Student: The starting design is a 63-residue minibinder: MSRSSEESRREEGQRWLDRLVRHLPGYSPEDREQAKAILEAAAGLSPRARHEVVRAVRSALNN

Its target is a DUF4142 domain-containing protein from Armatimonadota: MSRWMCVVSVLLLGGCGSDSSKAGVSAPASSPPTSMGSPATPEERLFESLRSAAFQFAASVTGIESSLEEARGLAASSAVSAETKEALADVIDYLDSAGSIVSELTDIVPSRSDLAVQFKNYKKKRESHALTAEDALADLQECRGLLSSIVESTPVGRASGVEHLLSVIEVNIQDVEGALRTLTEDLD

How does the binder sit?

Tutor: Every structure and binding outcome here is computed, not measured. The binder's second and third helices cover a hydrophobic target patch of Trp4, Val7, Val10 and Leu11. Its first and third helices bring arginines to an acidic target surface that includes Asp96, Glu104, Asp135 and Glu142. Each substitution is made in the parent, the best binder so far.

Student: In helix 3, Ala49 grazes target Gly14 and Gly15, and Arg50 grazes target Tyr94. How is binding affected by Ala49Glu with Arg50Tyr?

Tutor: Very negatively, the prediction says, and no reliable pose emerges. Glutamate may crowd the glycines, or losing positive charge may hurt against an acidic target, but the effects can't be separated.

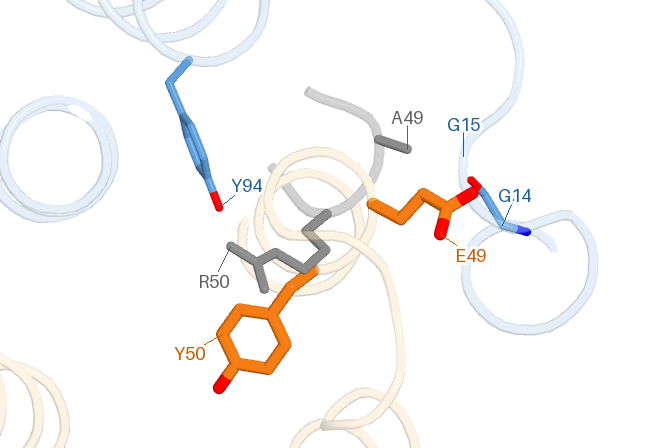
Ala49Glu and Arg50Tyr near target Gly14, Gly15 and Tyr94, with old side chains gray, new ones orange and target residues blue. Only one of the repeated predictions is pictured each time, with dashes for its possible hydrogen bonds; the text counts only contacts that most of the models share.

Student: Arg48, in helix 3, forms a salt bridge with target Asp96. Does Arg48Leu strengthen the binder's hold?

Tutor: No, predicted binding gets weaker, and the placement becomes uncertain. Leucine cannot pair with a carboxylate, so the bridge probably matters.

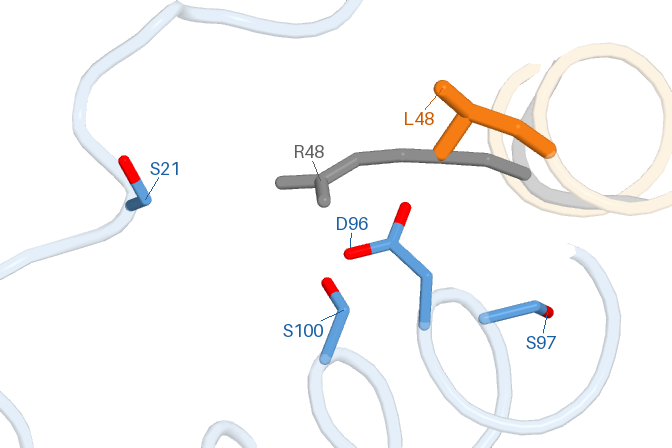
Arg48Leu laid onto the parent's pose, near target Asp96, Ser97 and Ser100.

Student: Ile38, in helix 2, rests against target Trp4 and Val7, while Leu45, in a loop, skims target Leu11 and Gly14. After Ile38Gly and Leu45Ile, does it bind more or less avidly?

Tutor: Much less avidly in the model, with no dependable pose. Glycine removes a hydrophobic side chain and tends to destabilize helices, a plausible cause, though Leu45Ile may contribute.

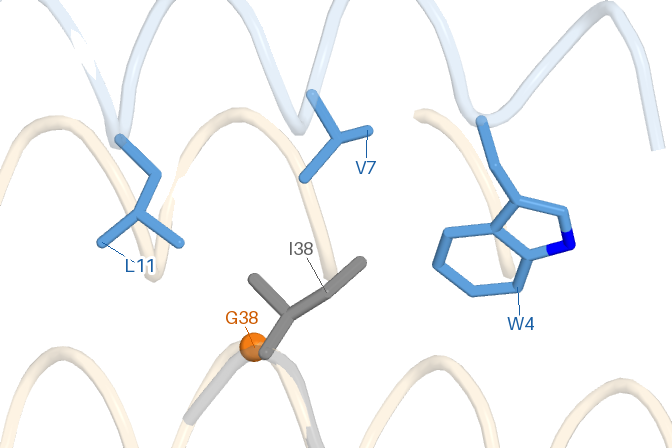
Ile38Gly laid onto the parent's pose, near target Trp4, Val7 and Leu11.

Student: Arg19, in helix 1, pairs with target Asp135 and touches Ala138; Val57, in helix 3, meets target Trp4. Is the design with Arg19Asp and Val57Ile predicted to bind more strongly?

Tutor: No, it is predicted to bind far more weakly and cannot be placed reliably. Aspartate would probably repel target Asp135, and isoleucine might also crowd the tryptophan.

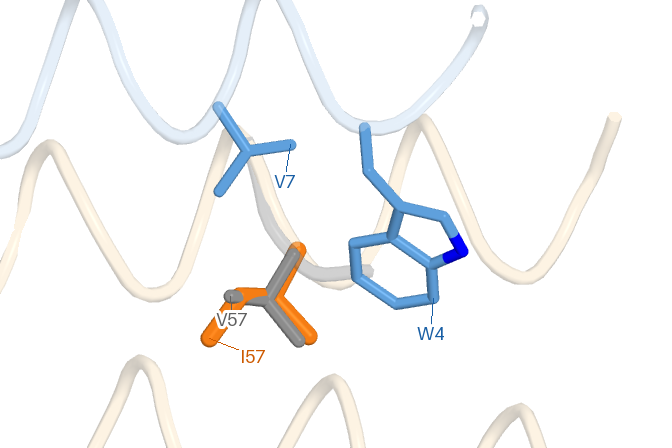
Val57Ile laid onto the parent's pose, near target Trp4 and Val7.

Student: In helix 3, Pro47 lies against target Asp93 and Tyr94, with a backbone hydrogen bond to Ser97. Binder His51 touches target Ile101 and hydrogen-bonds to Glu104. What do Pro47Trp and His51Met do to binding?

Tutor: Predicted binding falls sharply, leaving the pose unresolved. Tryptophan may be too bulky for proline's place, and methionine gives up histidine's hydrogen bonding; either could be responsible.

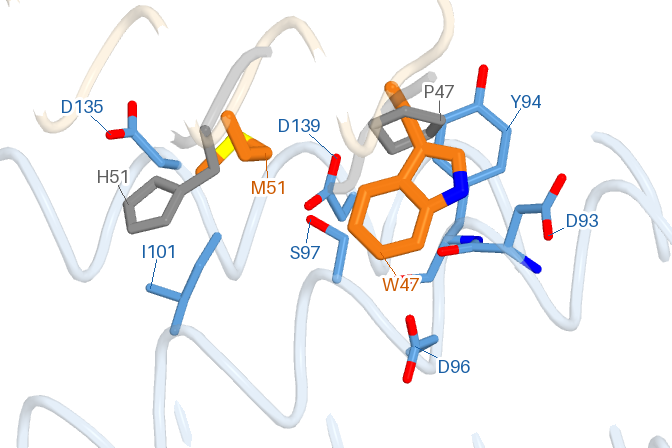
Pro47Trp and His51Met laid onto the parent's pose, near target Asp93, Tyr94, Ser97 and Ile101.

Student: In helix 3, Glu52 touches target Gly15 and sits near the like-charged target Glu104, which pairs with binder Arg55. Do Glu52Lys and Arg55Glu strengthen the hold?

Tutor: No, modelled binding gets weaker. Lys52 only brushes target Val10, and Glu55 has no consistent partner. The pose shifts, with binder Glu12 leaving target Tyr94 for Ser66. The swap may simply move the repulsion while sacrificing a salt bridge.

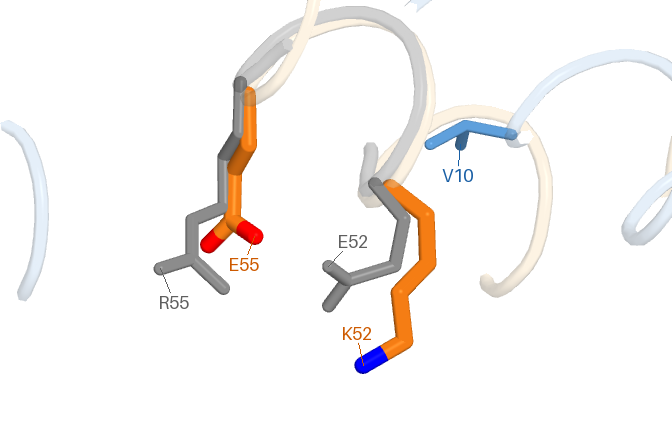
Glu52Lys and Arg55Glu near target Val10, with the parent laid onto the new pose.

Student: Glu30, in helix 2, just reaches target Met1. After Glu30Asn, is binding more or less avid?

Tutor: Apparently neither; predicted binding looks unchanged. Asn30 makes no lasting contact, and binder Asp31 gains a hydrogen bond to target Trp4. Position 30 seems peripheral, and the substitution isn't kept.

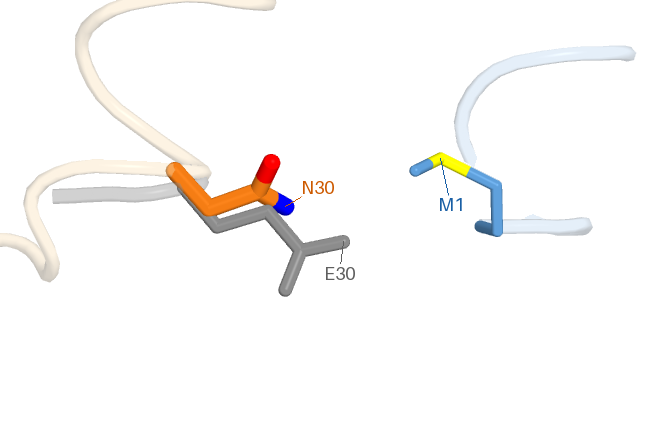
Glu30Asn near target Met1.

Student: Leu45 skims target Leu11 and Gly14, and Ala56, in helix 3, nestles against target Val7 and Val10. Is the design with Leu45Tyr and Ala56Leu predicted to bind more strongly?

Tutor: No, more weakly, and without a trustworthy pose. Both side chains grow, so either might fit poorly against the target's hydrophobic helix.

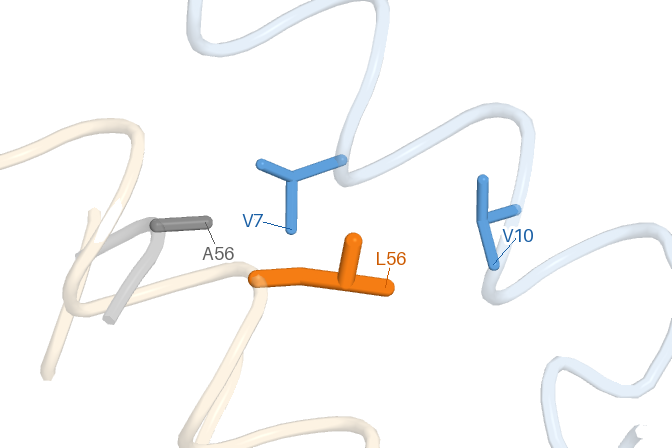
Ala56Leu near target Val7 and Val10.

Student: How is binding affected by Ala56Met alone, beside those same target valines?

Tutor: It isn't, really, by prediction, so the parent stays. Met56 keeps the valines and reaches target Cys16. Binder Ile38 gains target Val8, while binder Glu52 loses target Gly15. A long, flexible side chain seems tolerated, so size at position 56 alone hardly explains the previous design.

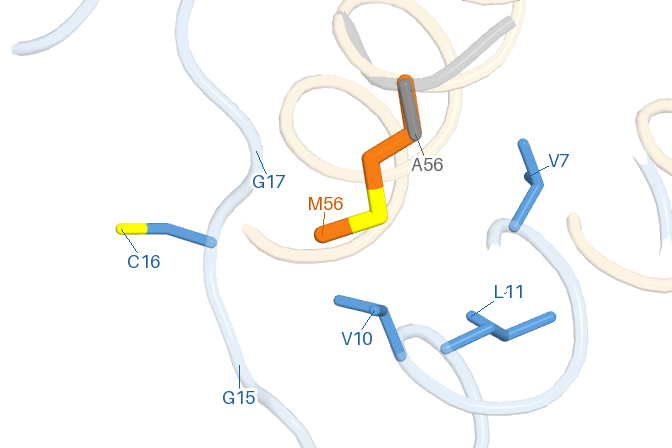
Ala56Met near target Val7, Val10 and Cys16.

Student: Arg15, in helix 1, forms a salt bridge with target Glu142, and Ala49 grazes target Gly14 and Gly15. Do Arg15Lys and Ala49Ser strengthen the hold?

Tutor: No, computed binding gets much weaker, with no convincing pose. Lysine keeps the charge but lacks arginine's reach and broad hydrogen-bonding group. That may matter, although serine could also be the cause.

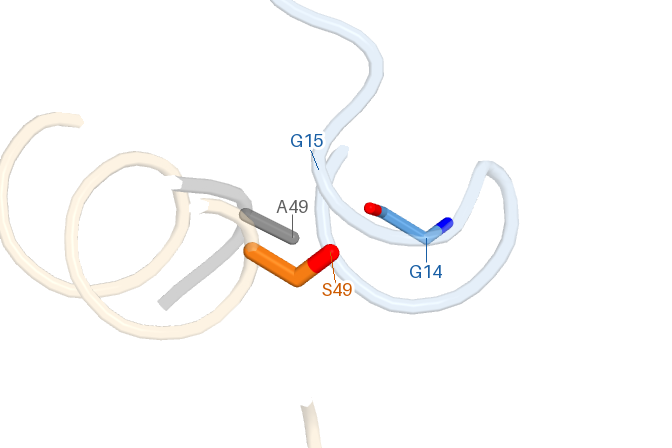
Ala49Ser laid onto the parent's pose, near target Gly14 and Gly15.

Student: Val21, in helix 1, has no consistent target contact. After Val21Leu, does the binder bind more or less avidly?

Tutor: More avidly, the prediction suggests, and this becomes the parent. Leu21 has no regular target partner either, so contacts don't explain the gain. Leucine favors helices more than valine does and might steady the binder's fold.

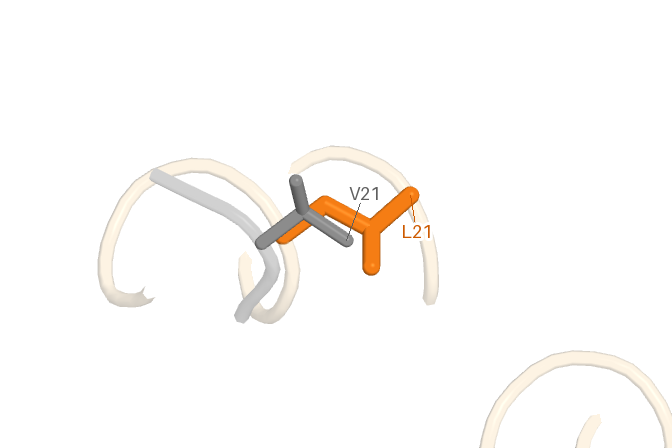
Val21Leu, with no target residue close enough to draw.

Student: In this parent, Arg15 still pairs with target Glu142. Is the Arg15His design predicted to bind more strongly?

Tutor: No, far more weakly, and its placement is uncertain. Histidine is shorter and mostly uncharged. This substitution isolates position 15, and a need for arginine's reach and geometry would fit the lysine design too.

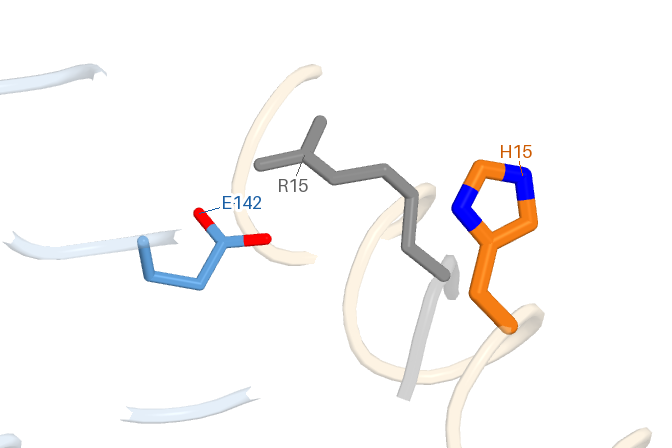
Arg15His near target Glu142.

Student: Arg9, in helix 1, forms a salt bridge with target Asp90 in the parent. How is binding affected by Arg9Asn?

Tutor: Very negatively, as modelled. Asn9 holds no stable contact, and the binder takes a different pose. The short, neutral amide probably cannot replace a bridge that helps position helix 1.

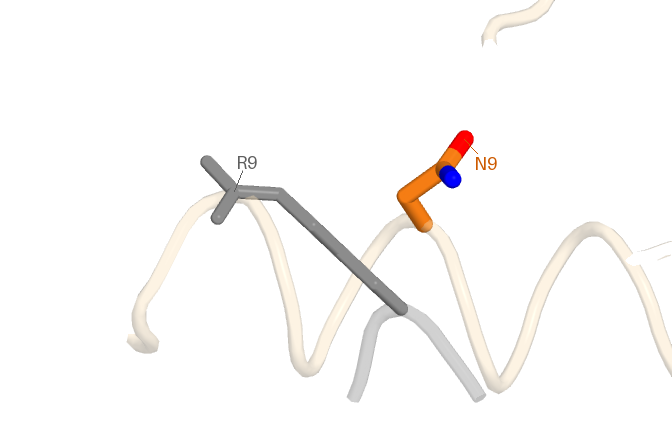
Arg9Asn, with the parent laid onto the new pose and no target residue close enough to draw.

Student: Ile38 rests against target Trp4 and Val7, and binder Val57 meets the same tryptophan. Do Ile38Val and Val57Tyr strengthen the hold?

Tutor: No, predicted binding gets much weaker, and no pose is credible. Valine may leave a gap, or tyrosine may crowd the tryptophan; the pair doesn't tell us which.

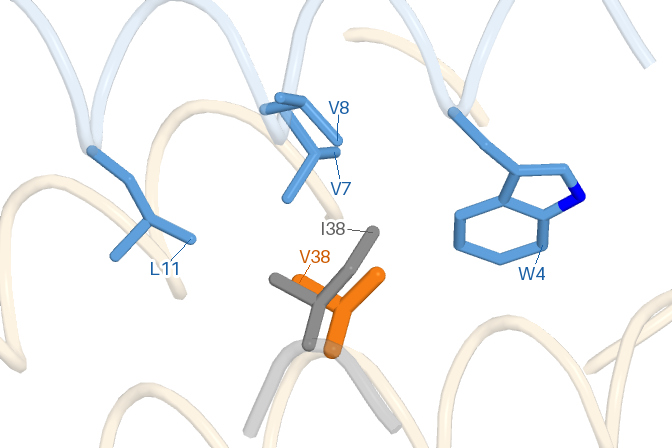
Ile38Val near target Trp4, Val7, Val8 and Leu11.

Student: Arg9 pairs with target Asp90, and Val53, in helix 3, touches target Leu11. After Arg9Tyr and Val53Ile, is binding more or less avid?

Tutor: Far less avid, it seems from the prediction, with no settled pose. Losing the salt bridge would fit the Arg9Asn result, though isoleucine's extra bulk may contribute.

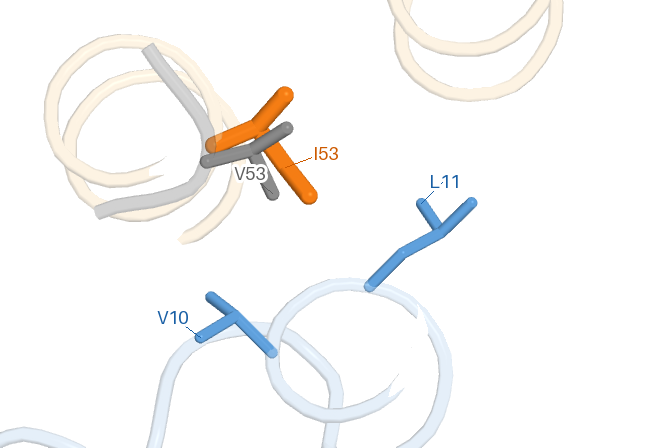
Val53Ile laid onto the parent's pose, near target Val10 and Leu11.

Student: Leu20, in helix 1, brushes target Asp135, while Lys36, in helix 2, has no regular target partner. Is the design with Leu20Gln and Lys36Arg predicted to bind more strongly?

Tutor: Yes, it is predicted to bind much more strongly, and both substitutions join the parent. Gln20 hydrogen-bonds to target Asp135, while Arg36 makes no lasting contact. An amide suits a carboxylate better than a hydrocarbon does, which may explain the gain, but neither substitution is tested alone.

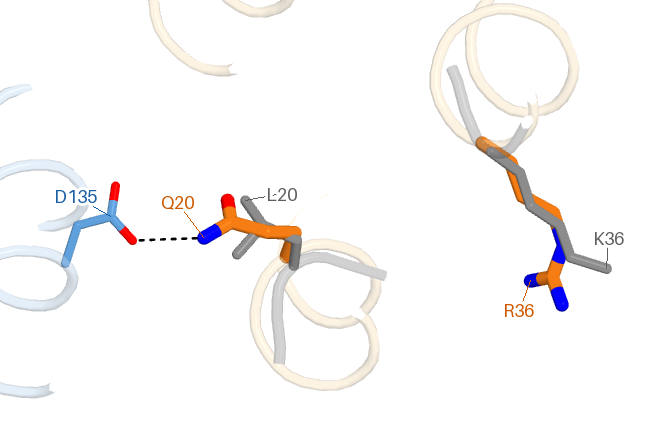
Leu20Gln and Lys36Arg, shown with target Asp135.

Student: In helix 1, Ser8 has no consistent target contact, and His23 leans on target Leu131. How is binding affected by Ser8Arg with His23Arg?

Tutor: Positively, the model suggests, and both are kept. Arg8 forms a salt bridge with target Asp90 and lies against Leu146. Arg23 still touches target Leu131, hydrogen-bonds to its backbone, and bridges to target Glu134 and Asp135. Binder Arg19 loses contact with target Ala138. Long, positive side chains probably suit this acidic surface, though each arginine's share is unknown.

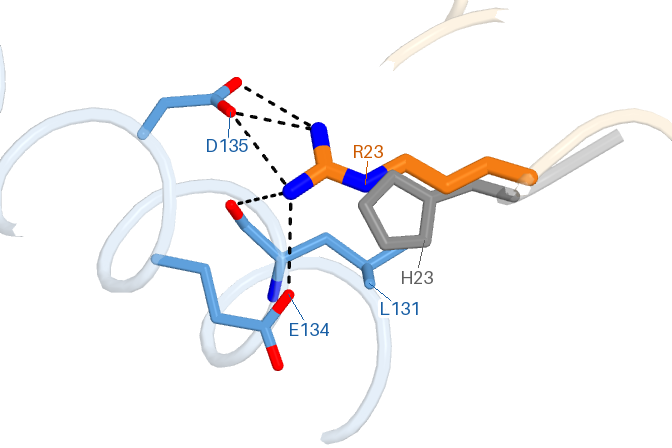
His23Arg near target Leu131, Glu134 and Asp135.

Student: Which design is best overall?

Tutor: The one carrying Ser8Arg, Leu20Gln, Val21Leu, His23Arg and Lys36Arg, which has a confidently modelled interface and far better predicted binding than the start: MSRSSEERRREEGQRWLDRQLRRLPGYSPEDREQARAILEAAAGLSPRARHEVVRAVRSALNN

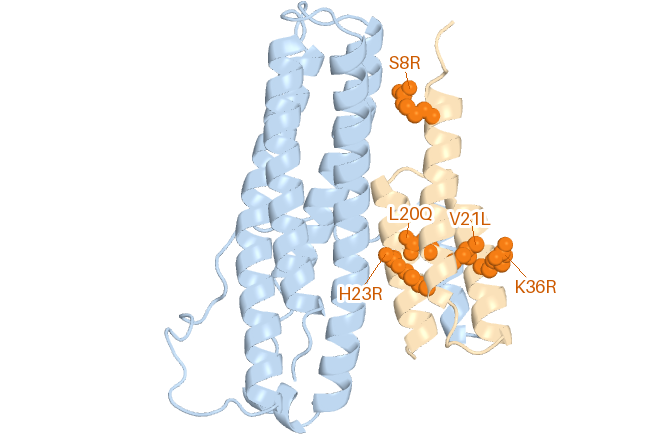
The final complex, with the target pale blue, the binder pale orange and side chains that differ from the start as orange spheres.

Student: What does this target want from a binder?

Tutor: The predictions favor arginines facing its acidic surface. Single substitutions support binder Arg9 at target Asp90, Arg15 at target Glu142 and Arg48 at target Asp96. Paired substitutions suggest arginine at binder positions 8, 19, 23 and 55, and a hydrogen-bond donor such as glutamine at 20. Away from the interface, leucine is favored over valine at 21.

Against the target's hydrophobic patch around Trp4, the predictions favor keeping binder Ile38, Val53 and Val57, and on the acidic side Pro47 and His51, though all that evidence comes from pairs. Binder position 56 accepts alanine or methionine. The changes to avoid, by these predictions, are shortening, neutralizing or reversing the charge of the bridging arginines, and probably resizing the side chains around target Trp4.